The surface covered by this nanobody (VHH) on arsenate reductase from Chloroflexota was mostly helical, with a few loop residues between the helices. It mixed nonpolar side chains, including proline, leucine, methionine and phenylalanine, with charged ones, most of them acidic.

Target sequence: MSAEEIKKLSKMSSVDEMFAWRSPSSKPYRDLRGKATDDELIEMMVNEPRFIRRPILTDWSQVVFGFKQGAYDELI

Starting nanobody: QLQLVESGGGLVQAGGSMRLSCAASGTILIGLTGWHRQAPGKQRELVAKIFRHITIYDDSVKGRFTISRDNTKNTVYLQMNSLKVEDTAVYYCAAYIPYHLSVKYWGQGTQVTVSS

The two are predicted to dock like this:
């Protein structure tokens, strides 16, 4: 996923919601939450896609990152 | 390929100061880098880590230890002040380079001994 695509999706929600903080792959980096800038997290997600929460559900006006009960009802 | 070499350890009296260095070769340290320590009979534990300008410390060393990075020397430092006997351990440098999730590089360690 390109930096432009990541920026576009994150603007519909936030970089913090897009970043896969709960992933086992992110464990060494969890302490950066609330301290790293959006640009720093975007750079991480560009270089390592496993930092991006999945699945991604969007109609290009709203986005949902990860599996959340009820969040998908707004998009259907 | 990345190699990490720690230096600066030794014997120091309680209340003293010491500076550890972790010199990297092979590639530039641009990712998450930090210091861990292992006291006799204990598991290795995080002391401090640095990512760009963000520093994170274990509660036991906050206000006494400072991690820093000099990119021109490809070196990460740990300044240790107000040393306590409890700080006695082998100190290891660790790095994830560049943004690798499952690969961690370790140095060989440097002994720090704090006498009362």
């Amino acid at each position: 996923m390109s930096a432009e695509e990541i920026k576009k999706l994150s603007k519909m929600s936030s970089v913090d919601e897009m970043f896969a903080w709960r992933s086992p792959s992110s464990k060494p980096y969890r302490d950066l939450r609330g301290k790293a800038t959006d640009d720093e997290l975007i750079e991480m997600m560009v270089n390592e896609p496993r930092f991006i929460r999945r699945p991604i559900l969007t109609d290009w006006s709203q986005v949902v990152f990860g599996f959340k009960q009820g969040a998908y009802d707004e998009l259907i | 390929q990345l190699q990490l070499v720690e230096s600066g350890g030794g014997l120091v009296q309680a209340g003293g100061s010491m500076r550890l260095s972790c010199a990297a070769s092979g590639t530039i340290l641009i990712g998450l880098t930090g210091w861990h320590r292992q006291a006799p009979g204990k598991q290795r534990e995080l002391v401090a880590k640095i990512f760009r300008h963000i520093t994170i410390y274990d509660d036991s060393v906050k206000g006494r230890f400072t991690i820093s990075r000099d990119n021109t020397k490809n070196t990460v430092y740990l300044q240790m002040n107000s040393l306590k006997v409890e700080d006695t351990a082998v100190y290891y440098c660790a790095a994830y380079i560049p943004y690798h999730l499952s690969v961690k590089y370790w140095g060989q360690g440097t002994q720090v001994t704090v006498s009362s």

All structures and outcomes here were computed, and none was measured in an experiment. Residues were numbered sequentially along each chain, without an antibody numbering scheme. The starting nanobody could not be placed reliably on the target.

The first design, P98L in CDR3, outperformed the starting sequence in silico. The nanobody now adopted a defined pose, with Leu98 against target Asn47. Leucine offers a longer side chain and frees the backbone from proline's ring, and either could have helped. This design became the current lead.

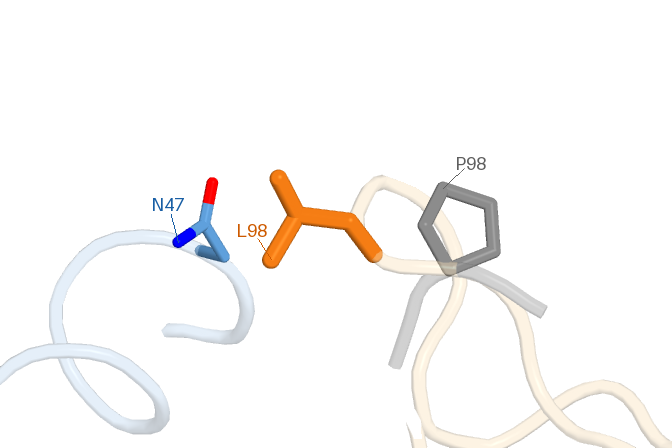
P98L beside target Asn47, with the old side chain in gray, the new one in orange and the target in blue. These views use one predicted model apiece and draw its polar contacts as dashes; a bond that most other predictions lack is treated as absent in the text.

F51Y/Y99R was predicted to bind worse than the current lead. In CDR2, Phe51 had rested against target Leu32, Glu40 and Met44, and tyrosine kept only the Leu32 and Met44 contacts. In CDR3, Tyr99 had grazed target Asn47, whereas arginine found no lasting partner. Either mutation could have caused the decline.

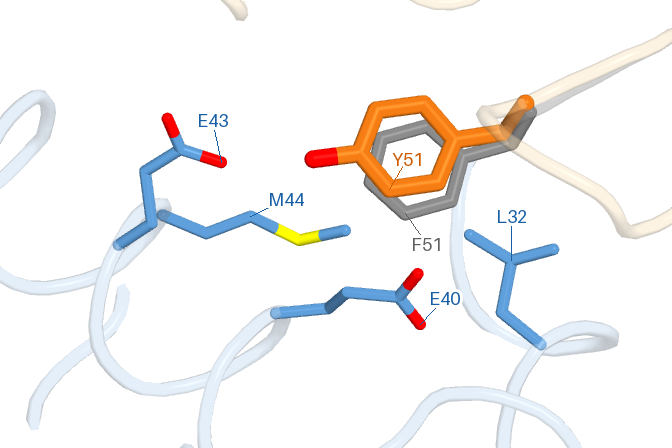
F51Y with target Leu32, Glu40, Glu43 and Met44.

I56L, in CDR2, underperformed in silico. Ile56 had lain against target Asp31, and with leucine the complex was no longer reliably modelled. The two side chains are the same size, which suggested that the position of the branch mattered.

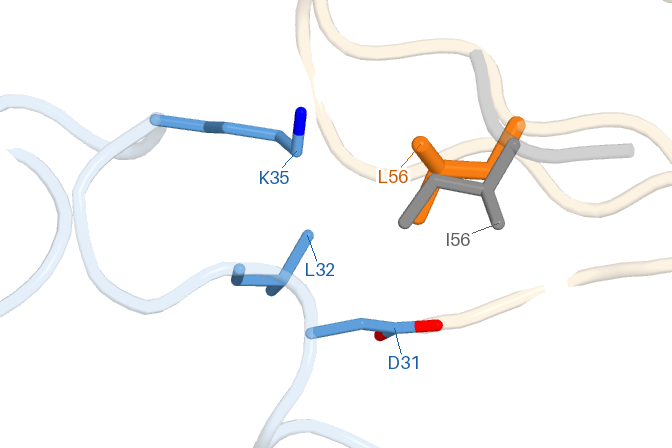
I56L with target Asp31, Leu32 and Lys35.

With Y96M/Y99H, predicted binding was worse. Of these two CDR3 tyrosines, Tyr96 had sat on target Pro28 and Tyr99 had only brushed target Asn47; the variant had no dependable pose. Aromatic rings stack well on proline, so losing Tyr96 was a plausible cause, though the pair did not isolate it.

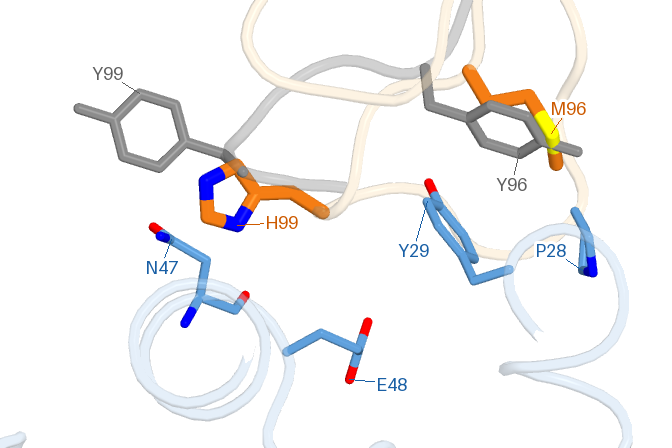
Y96M/Y99H with target Pro28, Tyr29, Asn47 and Glu48.

I54V/H100D also underperformed the current lead in silico. In CDR2, Val54 kept isoleucine's contacts with target Leu32, Lys35 and Ala36, while CDR3 position 100 had no stable contact before or after. Elsewhere, binder Leu101 gained packing against target Tyr29, and binder Phe51 lost target Glu40. Adding negative charge near an acidic surface may have hurt, but the contacts did not settle the cause.

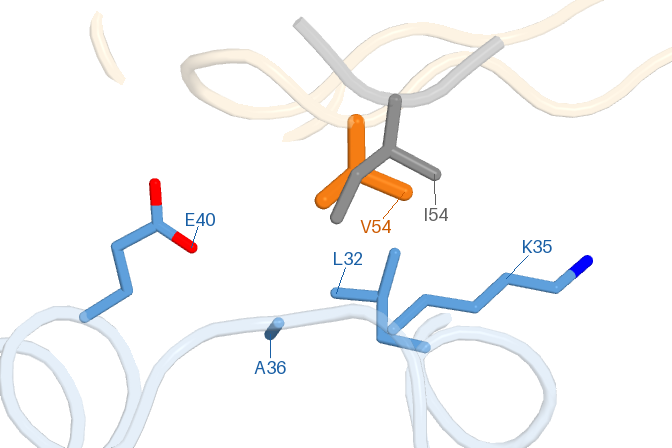
I54V with target Leu32, Lys35, Ala36 and Glu40.

The CDR2 mutation K49L was predicted to bind far worse. Lys49 had formed a salt bridge with target Asp31 and a hydrogen bond to the backbone of target Pro28. Leucine can make neither, and no reliable pose remained, suggesting that the lysine's amino group anchored this part of the interface.

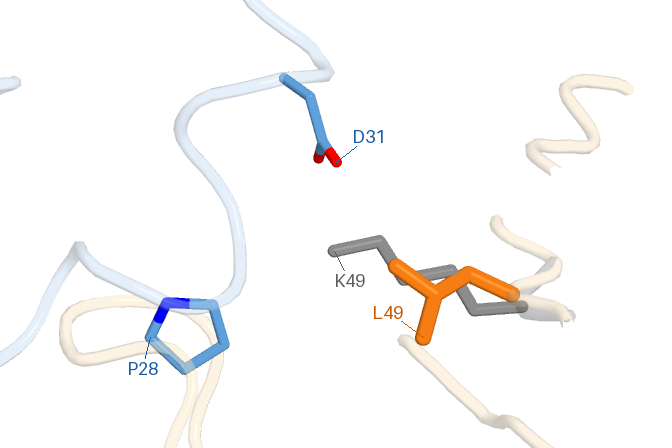
K49L laid onto the earlier design's pose, with target Pro28 and Asp31.

R52Y/I54E, both in CDR2, underperformed by a wide margin in silico. Arg52 had leaned on target Glu40 and formed a salt bridge with Glu43, while Ile54 had touched target Leu32, Lys35 and Ala36. The variant could not be placed with confidence. Removing a positive charge and adding a negative one near these glutamates probably made a poor electrostatic match.

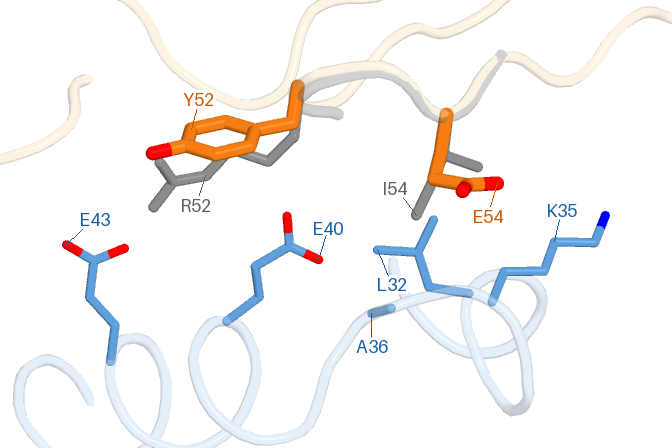
R52Y/I54E laid onto the earlier design's pose, with target Leu32, Lys35, Ala36, Glu40 and Glu43.

L98P/S102D, which restored the original CDR3 proline, was predicted to bind worse. Position 98 lost target Asn47, and Asp102 merely skimmed target Ser25 where serine had hydrogen-bonded to target Arg50. Binder Leu101 traded its contacts with target Tyr29 and Met44 for Ser25 and Arg50. Target Glu40 gained a salt bridge with binder Arg52 but lost binder Phe51. The decline fitted the earlier preference for Leu98, although the aspartate may have contributed.

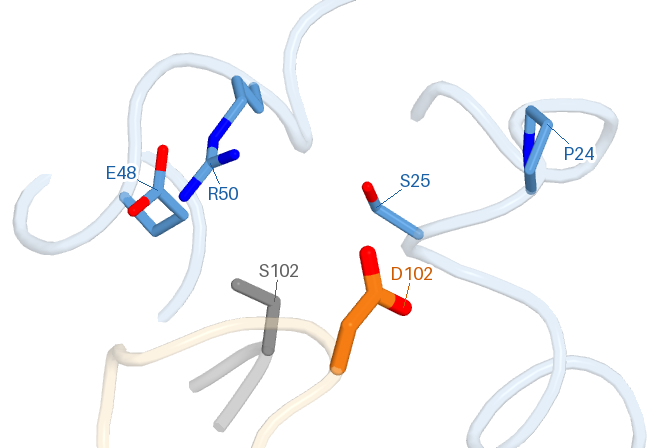
S102D with target Pro24, Ser25, Glu48 and Arg50.

In silico, Y96N/L101P underperformed the current lead. Both positions had tied CDR3 to the target: Tyr96 through target Pro28, and Leu101 through a backbone hydrogen bond to target Tyr29 and packing against target Met44, Glu48 and Phe51. The variant gave no trustworthy pose, and the two effects could not be separated.

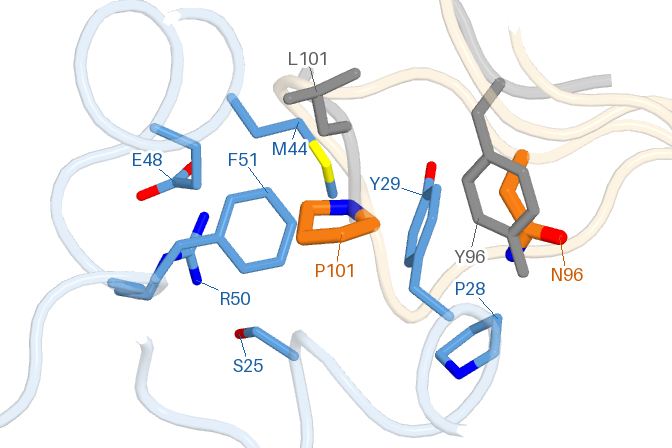
Y96N/L101P with target Ser25, Pro28, Tyr29, Met44, Glu48, Arg50 and Phe51.

With L32V, in the binder's CDR1, predicted binding was far worse. This leucine had nestled against target Pro28 and Tyr29, and valine left the pose uncertain. Being shorter and branched nearer the backbone, valine probably could not reach the two rings as well.

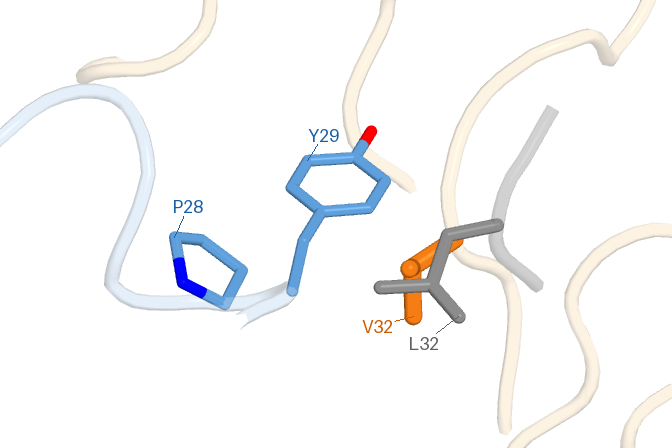
Binder L32V with target Pro28 and Tyr29.

I54W/L101Y was predicted to bind much worse than the current lead. In CDR2, Ile54 had fitted against target Leu32, Lys35 and Ala36; in CDR3, Leu101 had engaged target Tyr29, Met44, Glu48 and Phe51. With large aromatic rings at both positions, the nanobody had no well-defined placement. Crowding at one or both sites was a likely explanation.

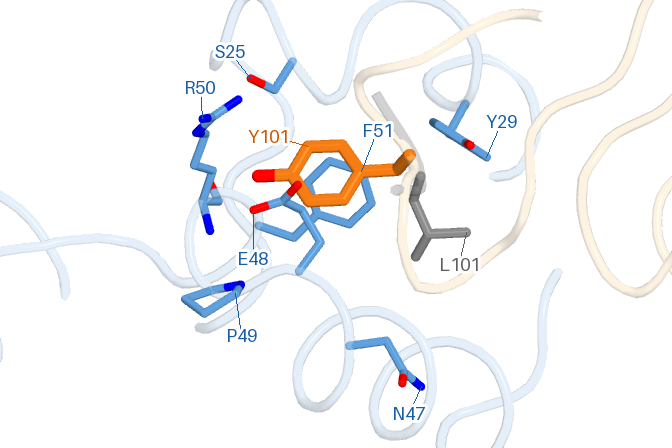
L101Y laid onto the earlier design's pose, with target Ser25, Tyr29, Asn47, Glu48, Pro49, Arg50 and Phe51.

I56Y, in CDR2, underperformed heavily in silico. Where Ile56 had met target Asp31, the larger aromatic ring yielded no convincing complex. Together with I56L, this pointed to a site suited to isoleucine's compact, beta-branched shape.

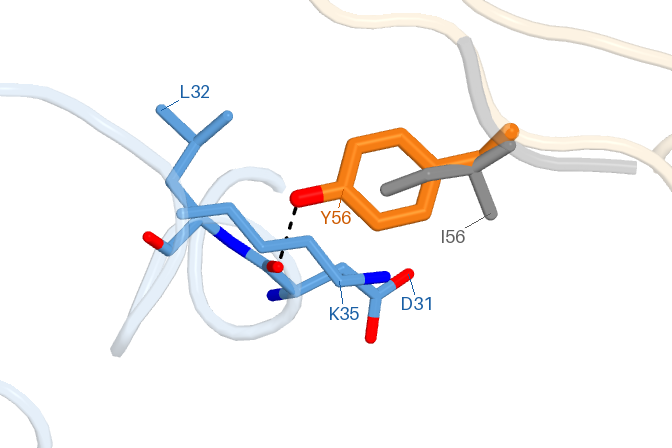
I56Y with target Asp31, Leu32 and Lys35.

The single CDR2 mutation I54T was predicted to bind worse. Isoleucine had covered target Leu32, Lys35 and Ala36, and with threonine the pose became unreliable. Threonine keeps the beta branch but is smaller and carries a hydroxyl, so in this sequence it may have given up nonpolar contact without gaining anything in return.

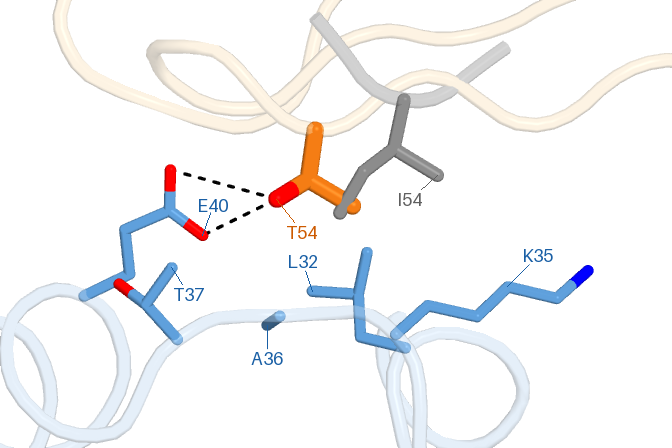
I54T with target Leu32, Lys35, Ala36, Thr37 and Glu40.

F51Y/L101P outperformed the current lead in silico. In CDR2, Tyr51 retained phenylalanine's contacts with target Leu32, Glu40 and Met44. In CDR3, Pro101 kept the backbone hydrogen bond to target Tyr29 and the packing against target Glu48 and Phe51, while exchanging target Met44 for Asn47. Its neighbour Ser102 gained a hydrogen bond to target Glu48 and packed against both that residue and target Phe51. Proline may have held the loop in a shape that favored these contacts, but neither mutation was tested alone. Each had appeared in a poorer design, which suggested that their earlier partners, Y99R and Y96N, were responsible, or that these two worked only together. Both joined P98L in the current lead.

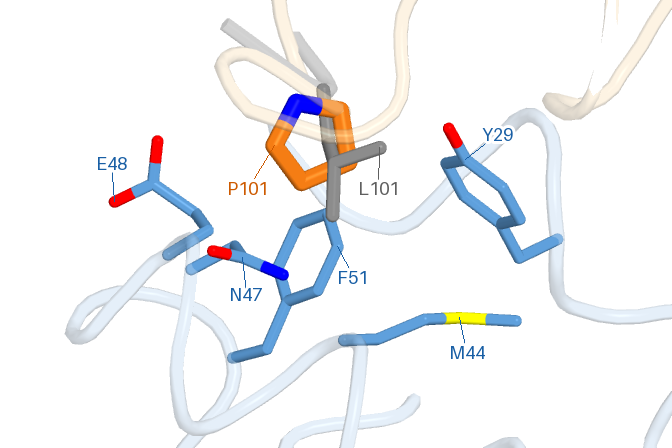
L101P with target Tyr29, Met44, Asn47, Glu48 and Phe51.

I54T/I97L was predicted to bind far better and became the current lead. In CDR2, Thr54 stayed against target Lys35 and Ala36, gave up target Leu32 and hydrogen-bonded to target Glu40. Binder Tyr51 gained a hydrogen bond to target Glu43, the backbone of binder His53 gained one to target Glu40, and binder Ile56 took over the contact with target Leu32 that Tyr51 lost. Packing also disappeared between binder Leu98 and target Glu43, and between binder Ser102 and target Glu48. CDR3 position 97 had no persistent target contact with either side chain, so any effect there was presumably indirect. The new hydrogen bonds to the glutamates plausibly explained the gain, but since I54T alone had underperformed, threonine appeared to depend on Leu97, on the Tyr51/Pro101 background, or on both.

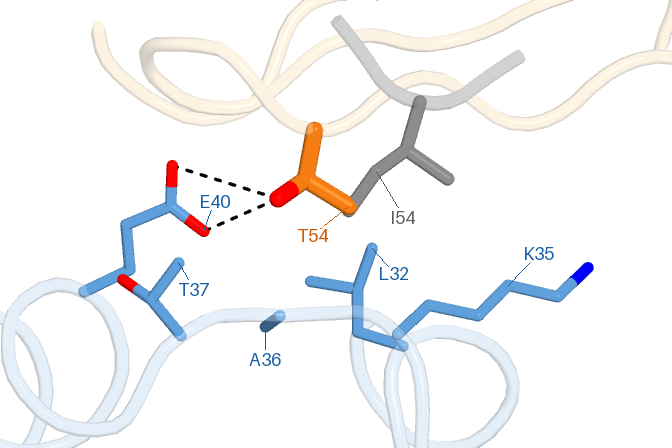
I54T with target Leu32, Lys35, Ala36, Thr37 and Glu40.

Y96D, in CDR3, underperformed sharply in silico. Tyrosine's packing against target Pro28 was lost, and Asp96 instead touched and hydrogen-bonded to target Tyr29. The backbone of binder Leu32 also bonded to that tyrosine, and binder Leu98 gained contacts with it and target Met44. However, Leu98 lost its backbone hydrogen bond to target Asn47, while binder Pro101 lost both its bond to target Tyr29 and its packing against Asn47. The new contacts apparently did not make up for the missing ring and the rearranged loop.

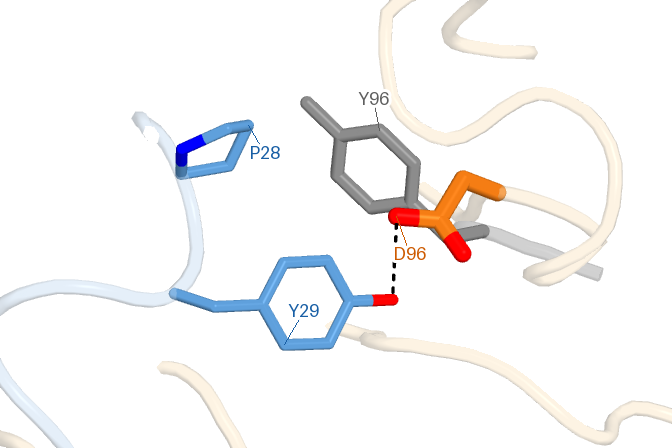
Y96D with target Pro28 and Tyr29.

The best design overall was F51Y/I54T/I97L/P98L/L101P, which had a confidently modelled interface and was predicted to bind far better than the starting nanobody.

Final nanobody: QLQLVESGGGLVQAGGSMRLSCAASGTILIGLTGWHRQAPGKQRELVAKIYRHTTIYDDSVKGRFTISRDNTKNTVYLQMNSLKVEDTAVYYCAAYLLYHPSVKYWGQGTQVTVSS

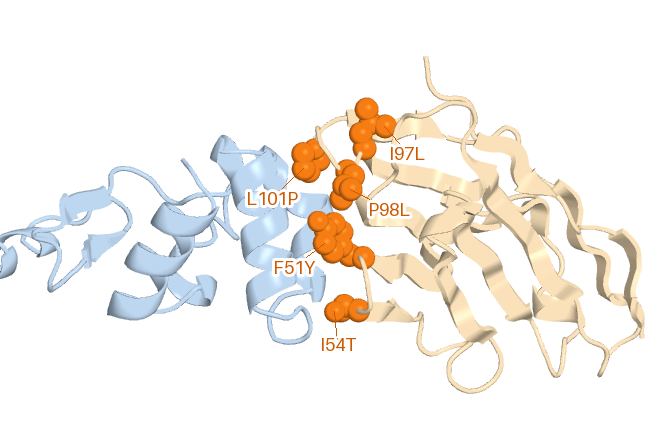
The whole final complex, with the target in pale blue, the binder in pale orange and the side chains that differ from the start as orange spheres.

On this target, the predictions favored a binder that covered target Pro28 and Tyr29 with nonpolar surface and met the acidic residues with positive charges and hydrogen-bond donors. Binder Leu32 and an aromatic Tyr96 supplied the cover. In CDR2, Lys49 paired with target Asp31 and Arg52 with target Glu43, while Ile56 provided beta-branched packing. In the final combination, hydroxyl-bearing Tyr51 and Thr54 bonded to target Glu43 and Glu40, respectively. In CDR3, Leu98, Pro101 and Ser102 engaged target Tyr29, Asn47, Glu48 and Phe51, partly through their backbones. The predictions disfavored removing Lys49, shortening binder Leu32, reshaping Ile56, replacing Tyr96 or keeping proline at 98. Designs with acidic residues at binder positions 54, 100 or 102, or bulky aromatics at 54 and 101, also fared worse, though those mutations were only tested in pairs.